# Editing a nanobody against a plasmid stabilization protein

The target is a plasmid stabilization protein from Mycobacteriaceae.

Target sequence: MALAFHPEAAQRWTSLCSSTQPYERAVREAVAAVLRRLDSDPQRHRVGAIQFTTTPTVWAQTVAVDEGADWVIIWTVDNATEIRILRIEPAPSL

Starting nanobody, numbered sequentially rather than by an antibody scheme: QLQLVESGGGLVQAGGSMRLSCAASGTEAIIFIGWHRQAPGKQRELVAKILLRMITYDDSVKGRFTISRDNTKNTVYLQMNSLKVEDTAVYYCAAVLYEDLELKYWGQGTQVTVSS

Backbone model:
Amino acid sequence: MALAFHPEAAQRWTSLCSSTQPYERAVREAVAAVLRRLDSDPQRHRVGAIQFTTTPTVWAQTVAVDEGADWVIIWTVDNATEIRILRIEPAPSL
Amino acid sequence: QLQLVESGGGLVQAGGSMRLSCAASGTEAIIFIGWHRQAPGKQRELVAKILLRMITYDDSVKGRFTISRDNTKNTVYLQMNSLKVEDTAVYYCAAVLYEDLELKYWGQGTQVTVSS
Repeated sequence: MALAFHPEAAQRWTSLCSSTQPYERAVREAVAAVLRRLDSDPQRHRVGAIQFTTTPTVWAQTVAVDEGADWVIIWTVDNATEIRILRIEPAPSL
Repeated sequence: QLQLVESGGGLVQAGGSMRLSCAASGTEAIIFIGWHRQAPGKQRELVAKILLRMITYDDSVKGRFTISRDNTKNTVYLQMNSLKVEDTAVYYCAAVLYEDLELKYWGQGTQVTVSS
């Protein structure tokens, strides 16, 4: 598996995976689709993402959820083949 | 540390136009930036926002207001056309950085007054 998780992202993902709430299950499914794409083809991770030219370089993608707020997934690449998920969060409001 | 400075507010007659500017200082990556307003006696409400590359408007301003971003100046604009008296409010610029999604940065606000 090419994905690593920063502690905050791991905690959020664990929470989503264990939730029985219908909204959070929908979020889990939508996030899982993005994570599967990143894991299966890490060399093409930036397709569909916005790049931030920070140090380190960071990418982000929105995750649409039909019945609520969108979410964002934020990642970086530590090695040529290792994507590190930094955040999985509801999109900021206000 | 991000700082936001609004400018461009003032007095305008109904039907007129005005352009607000929000200059962001720093090299931090802004994942969300937008305009909110607070009319007298009302709660602060979203007017327009840019989330990554998605633009959203409040229904009350669609077709009249346009949000845009100049990345070379790290500045966001709100072009307000066909202004109505009900657009009178203090307008605030707000932003969120990817580094801390729970921390909201706000400008000091700029007054927009639309007279009949």

Every structure and binding outcome described here is computed, not measured.

Step 1. The edits are A29->V in CDR1 and L101->I in CDR3, where the original residues rest against target F52 and E89, respectively. Predicted affinity falls sharply, and the starting design is retained. The variant cannot be placed reliably on the target, so contacts offer no explanation, and neither edit can be blamed alone.

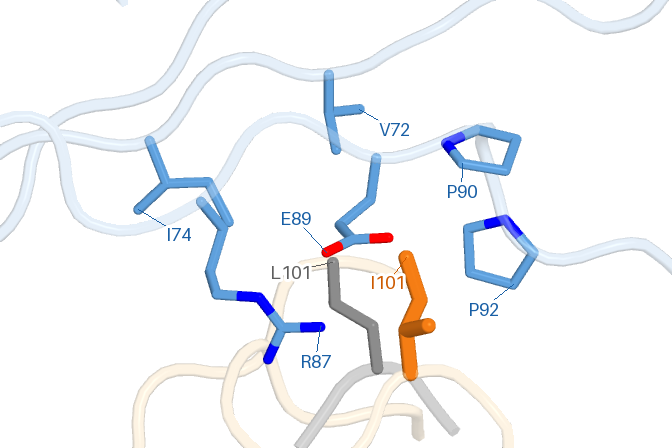
L101->I near target R87, E89 and P92, with the old side chain gray, the new one orange and target residues blue. Dashes in these pictures mark polar contacts in a single prediction; the text goes by what most predictions agree on, which may be fewer bonds.

Step 2. Y98->I replaces a CDR3 tyrosine that lies against target F52, T54, V58 and I74 and hydrogen-bonds to T54. Predicted affinity rises, and the edit is kept. Isoleucine holds on to F52, V58 and I74, while binder E99 takes over contact with T54 and binder E102 forms a salt bridge with target R87. A compact aliphatic side chain probably fits this hydrophobic patch better than a long, polar-tipped ring.

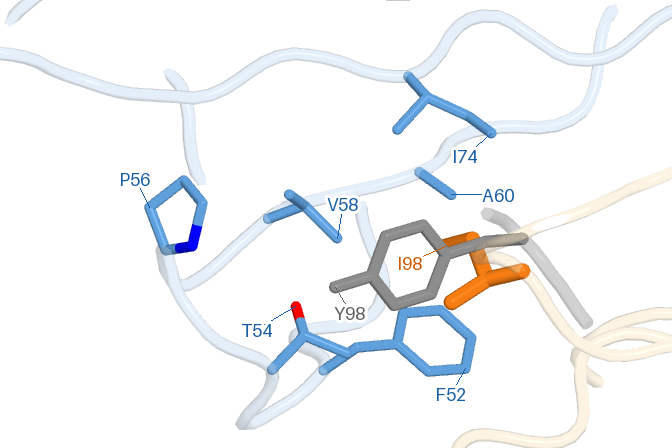
Y98->I among target F52, T54, V58 and I74.

Step 3. K104->P changes a CDR3 lysine that touches target L94 and hydrogen-bonds to the backbone of target S93. The result is a rise in predicted affinity, so proline is carried forward. It gives up the hydrogen bond but stays against L94. Its nonpolar ring may suit that leucine while also stiffening the loop.

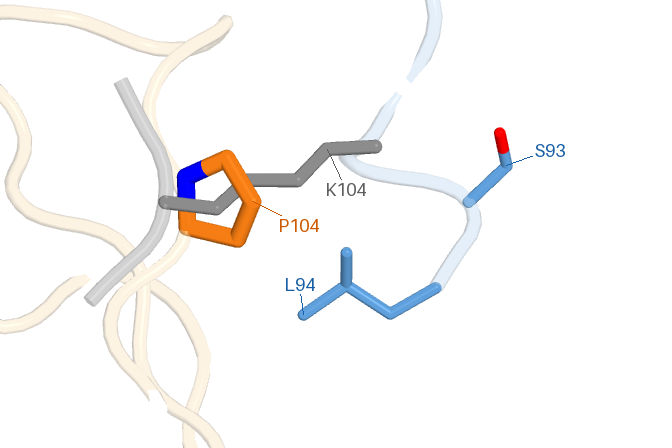
K104->P beside target S93 and L94.

Step 4. A29->N is paired with M54->K in CDR2. The alanine only grazes target F52 and T54, and the methionine rests on target T62. Predicted affinity rises, and both edits join the best design so far. N29 lightly brushes target F52, T53 and T54, K54 forms a salt bridge with target D70, and binder I31 gains contact with F52. The charge pair is a plausible cause, but the edits are not tested separately.

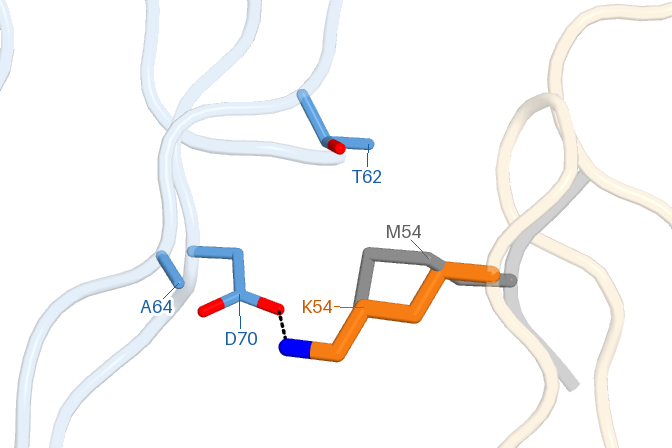
M54->K near target T62, A64 and D70.

Step 5. P104->K restores lysine where proline lies against target L94. Predicted affinity falls steeply, so proline stays. This time lysine finds no lasting partner. Binder L103 moves onto L94, while binder F32, L51 and L101 lose target P92, A91 and E89, respectively. Such scattered losses suggest that proline helps position the surrounding interface.

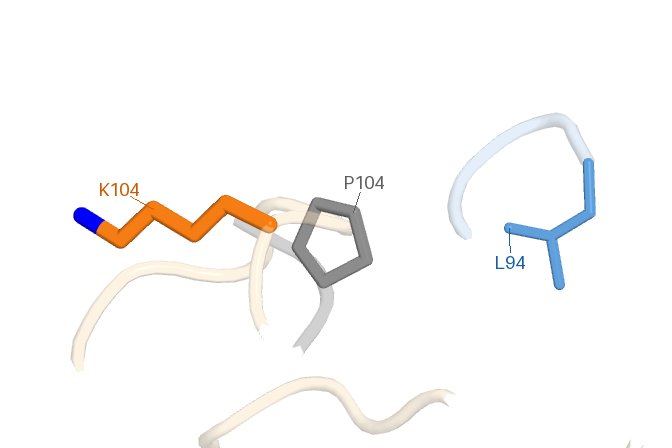
P104->K beside target L94.

Step 6. E28->D shortens a CDR1 glutamate that just reaches target F52. Predicted affinity is essentially unchanged, and the edit is not kept. Aspartate makes no persistent contact, and binder I31 slips off F52. Position 28 appears too peripheral for the length of its acidic side chain to matter.

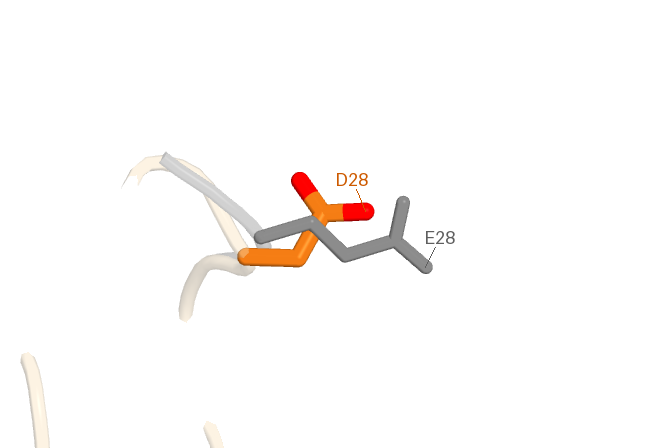
E28->D, with no target residue close enough to draw.

Step 7. L52->M alters a CDR2 leucine nestled against target I50, F52, A60, Q61 and T62. Predicted affinity holds level, and leucine remains. Methionine keeps all these partners except F52. Elsewhere, binder N29 hydrogen-bonds to target T53 and binder E102 pairs with target R87, while binder I98 leaves target V58. A flexible hydrophobic chain seems to cover this strand surface about as well as leucine.

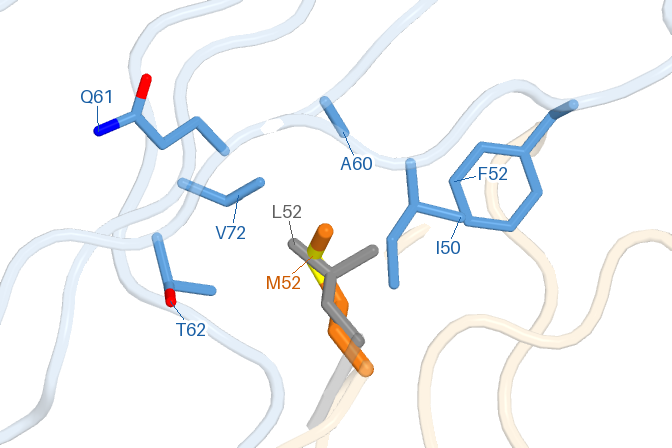
L52->M against target I50, F52, A60, Q61 and T62.

Step 8. E28->D and P104->K are combined, replacing the glutamate that skims target F52 and the proline on target L94. Predicted affinity falls, and both are set aside. D28 grazes target T53, and K104 has no stable contact. Binder L103 and W106 reach L94, but binder F32 loses target P92 and L94. Steps 5 and 6 point to removal of the proline as the likely cause.

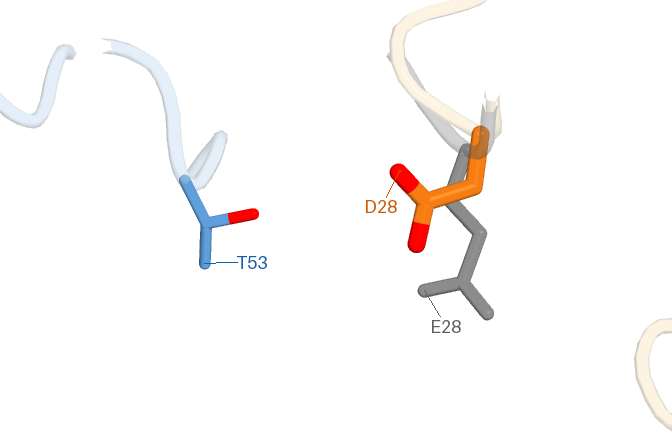
E28->D near target T53.

Step 9. The edits are L51->W in CDR2, where leucine meets target T62 and A91, and I98->L, where isoleucine meets target F52, V58 and I74. Together they bring a fall in predicted affinity and are discarded. Tryptophan extends to target V72 and P92, which binder I31 and F32 respectively lose. L98 gives up V58 and makes a backbone hydrogen bond to target R87. The large ring may displace its neighbors, though either edit could be responsible.

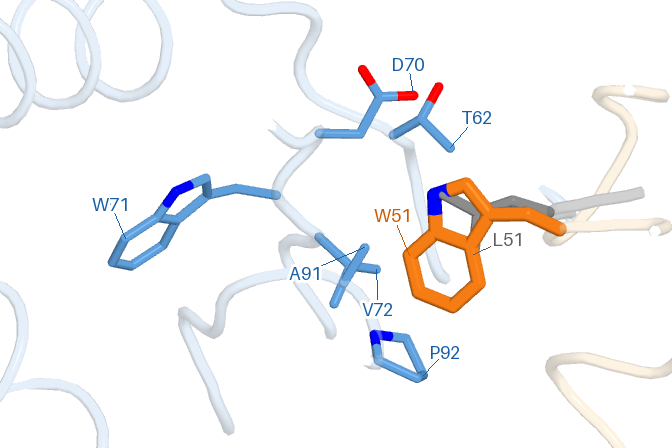
L51->W among target T62, V72, A91 and P92.

Step 10. R53->L accompanies P104->K. The CDR2 arginine lies along target I50 and hydrogen-bonds to the backbone of target A49, while the proline touches target L94. Predicted affinity falls a long way, and neither edit is adopted. L53 keeps I50 without the hydrogen bond, K104 disengages, and binder F32 again loses target P92. The resemblance to step 5 suggests that position 104 accounts for much of the loss.

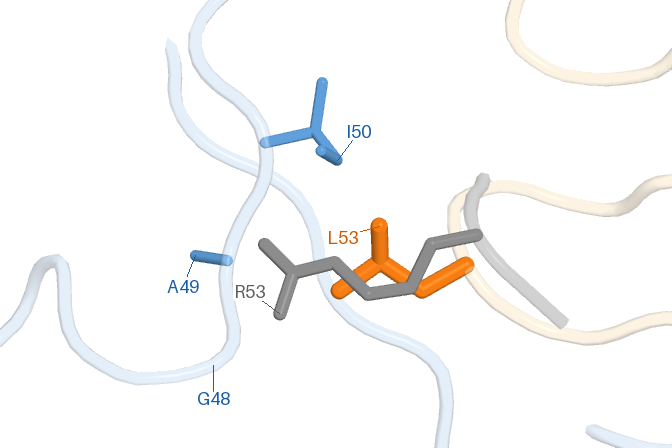
R53->L beside target G48, A49 and I50.

Step 11. V96->I and P104->K change CDR3 residues that both touch target L94, with the valine also meeting target P92. Predicted affinity falls, leaving the best design so far as it is. I96 retains only P92, and K104 settles on nothing. Binder F32 leaves L94, which framework L46 now contacts. A slightly larger side chain at 96 apparently cannot make up for the missing proline.

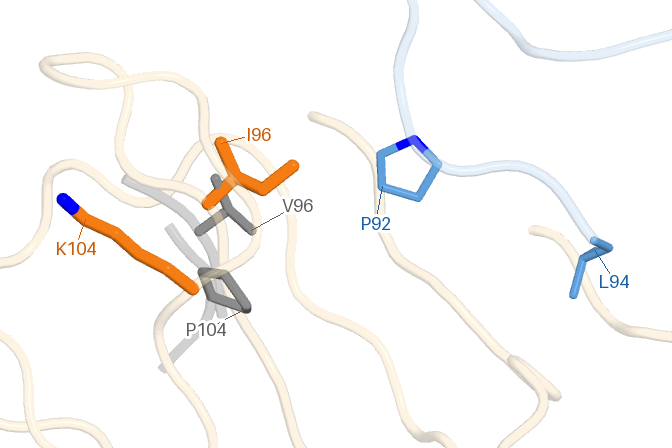
V96->I and P104->K with target P92 and L94.

Step 12. L103->P replaces a CDR3 leucine that has no consistent contact with the target. A large fall in predicted affinity follows, and leucine is retained. Proline makes no such contact either, so the contacts do not explain the result. Its restricted backbone and missing amide hydrogen may distort the loop here, even though proline suits the next position.

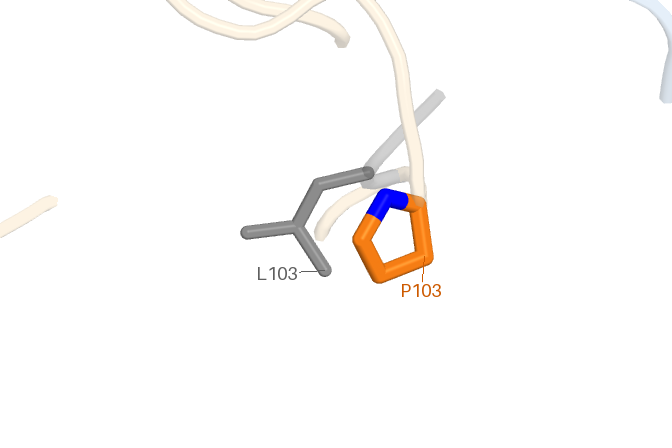
L103->P, with no target residue within drawing range.

Step 13. R53->L is now made alone, removing the arginine that contacts target I50 and the backbone of target A49. Predicted affinity scarcely moves, and arginine stays. Leucine rests on target G48 and I50, suggesting that nonpolar contact can serve without the hydrogen bond. This also supports attributing the fall in step 10 to position 104.

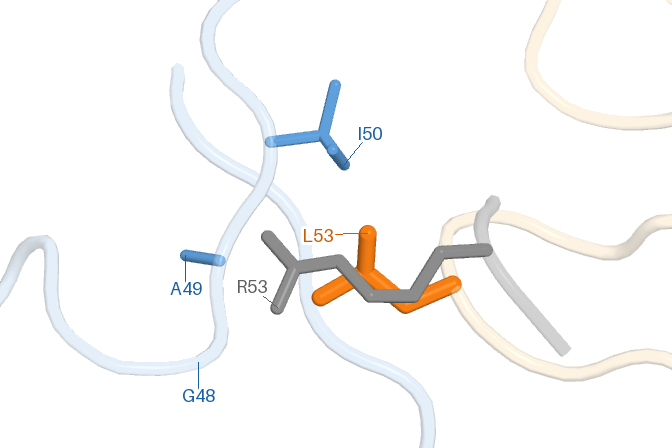
R53->L near target G48, A49 and I50.

Step 14. L52->F puts an aromatic ring in place of the leucine on target I50, F52, A60, Q61 and T62. With predicted affinity about the same, the edit is left out. The ring gains target A49 and loses target F52. Binder N29 hydrogen-bonds to target T53 and binder L101 reaches target P92, but binder L51 and I98 lose target T62 and V58, respectively. Gains and losses may roughly cancel.

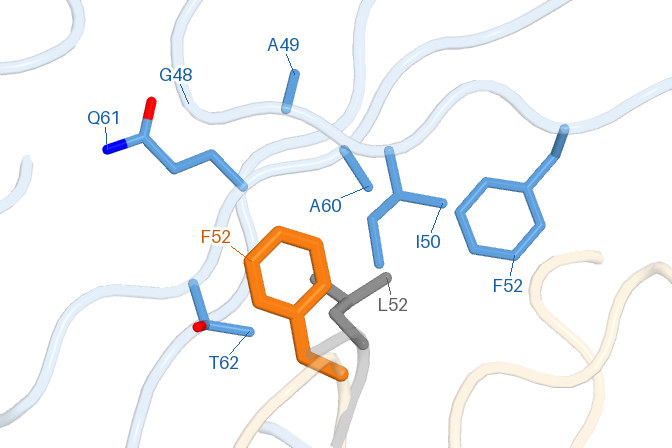
Binder L52->F against target A49, I50, F52, A60, Q61 and T62.

Step 15. N29->D and L51->K each introduce a charge. The asparagine brushes target F52, T53 and T54, and the leucine sits on target T62 and A91. Predicted affinity falls sharply, and the pair is dropped. D29 keeps the same light contacts, whereas K51 holds only A91. Despite some new contacts elsewhere, binder I31, F32 and E99 lose target V72, L94 and T54, respectively. A charge in the largely nonpolar surroundings of position 51 is probably costly, although D29 may contribute.

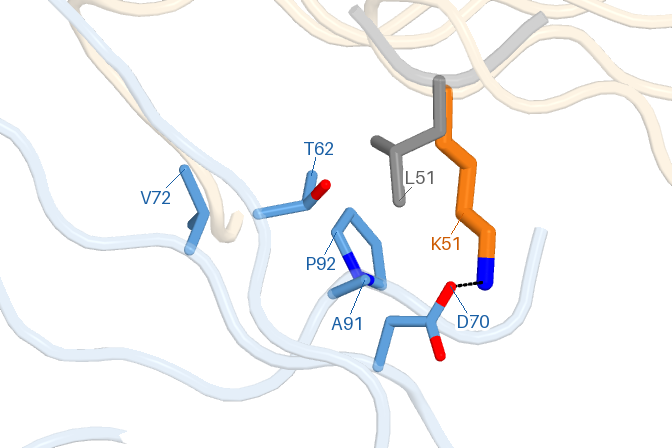
L51->K among target T62, D70, V72, A91 and P92.

Step 16. E28->D is tried with V96->I, changing the glutamate at the edge of target F52 and the valine on target P92 and L94. There is no clear change in predicted affinity, and neither edit is carried forward. D28 skims target T53, while I96 keeps both of valine's partners. With binder P104 present, position 96 seems to have room for an extra carbon.

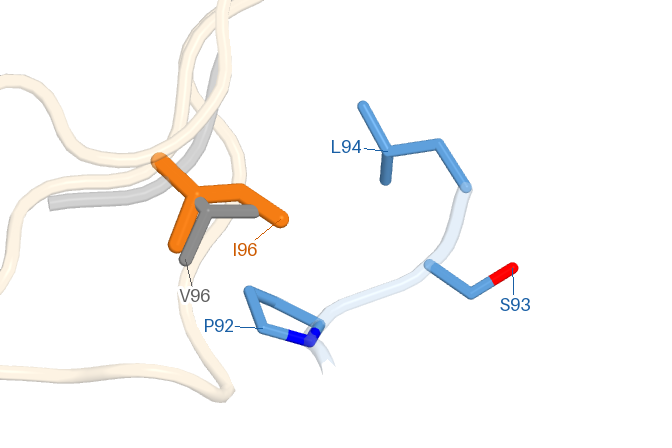
V96->I beside target P92, S93 and L94.

Step 17. V96->M substitutes a longer, unbranched chain for the valine against target P92 and L94. Predicted affinity falls, so valine remains. Methionine touches the same residues, but binder F32 loses P92. The longer chain may crowd F32 in a way that the beta-branched valine and isoleucine do not.

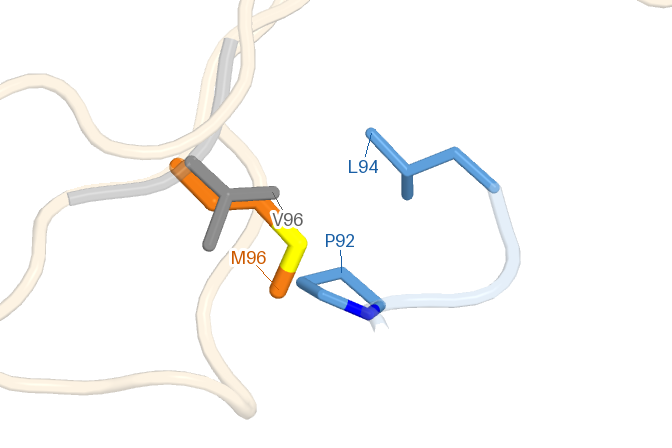
V96->M with target P92 and L94.

Step 18. L51->H exchanges the leucine on target T62 and A91 for a polar ring. The variant falls in predicted affinity and is not kept. Histidine contacts A91 and target P92 but leaves T62, and binder I31 loses target V72. That last loss also accompanies tryptophan and lysine at 51, suggesting that bulky or polar residues here disturb the neighboring CDR1.

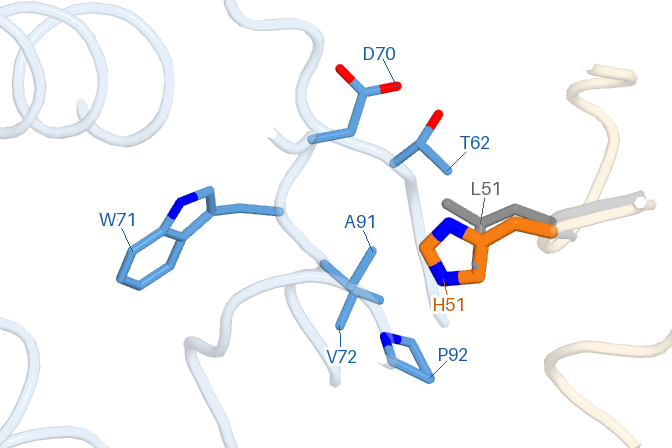
L51->H among target T62, V72, A91 and P92.

Step 19. L51->V shortens the same leucine on target T62 and A91. Predicted affinity stays about level, and the best design so far stands. Valine only lightly touches target T62, V72 and A91, and binder I31 loses target F52 but keeps V72. Being compact and nonpolar appears to matter more here than filling the site.

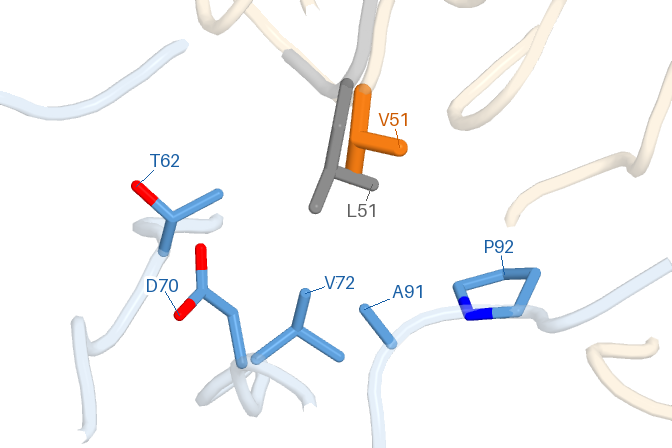
L51->V near target T62, V72 and A91.

The best design overall comes from step 4. It carries A29->N, M54->K, Y98->I and K104->P, has a confidently modelled interface, and lies far above the start in predicted affinity.

Final sequence: QLQLVESGGGLVQAGGSMRLSCAASGTENIIFIGWHRQAPGKQRELVAKILLRKITYDDSVKGRFTISRDNTKNTVYLQMNSLKVEDTAVYYCAAVLIEDLELPYWGQGTQVTVSS

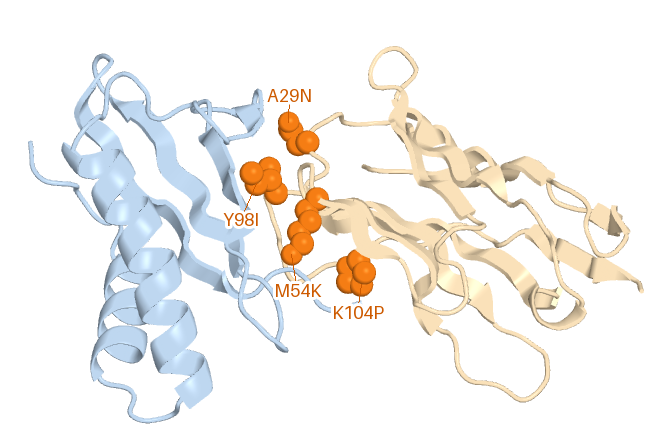
The final complex, with the target pale blue, the binder pale orange and side chains that differ from the start as orange spheres.

The predictions favor a mainly hydrophobic binder surface spread across the target's strands and its C-terminal P92 and L94. On the strands, binder position 98 favors isoleucine over tyrosine against target F52, V58 and I74. Binder position 52 accepts leucine, methionine or phenylalanine over target I50 and A60 to T62. Position 51 is more selective, favoring leucine or valine, which leave binder I31 on target V72. Nearby, binder K54 offers a charge partner to target D70, although its predicted benefit is seen only together with N29.

At the target's C-terminus, the predictions favor proline at binder position 104 and valine or isoleucine at 96, with binder F32 lying on target P92 and L94 and framework H36 also meeting L94. Binder positions 28 and 53 are more forgiving, tolerating aspartate and leucine, respectively. The modelled results argue against lysine at 104, proline at 103, methionine at 96 and histidine at 51. Tryptophan or lysine at 51, and A29->V with L101->I, are also best avoided, though that evidence comes only from paired edits.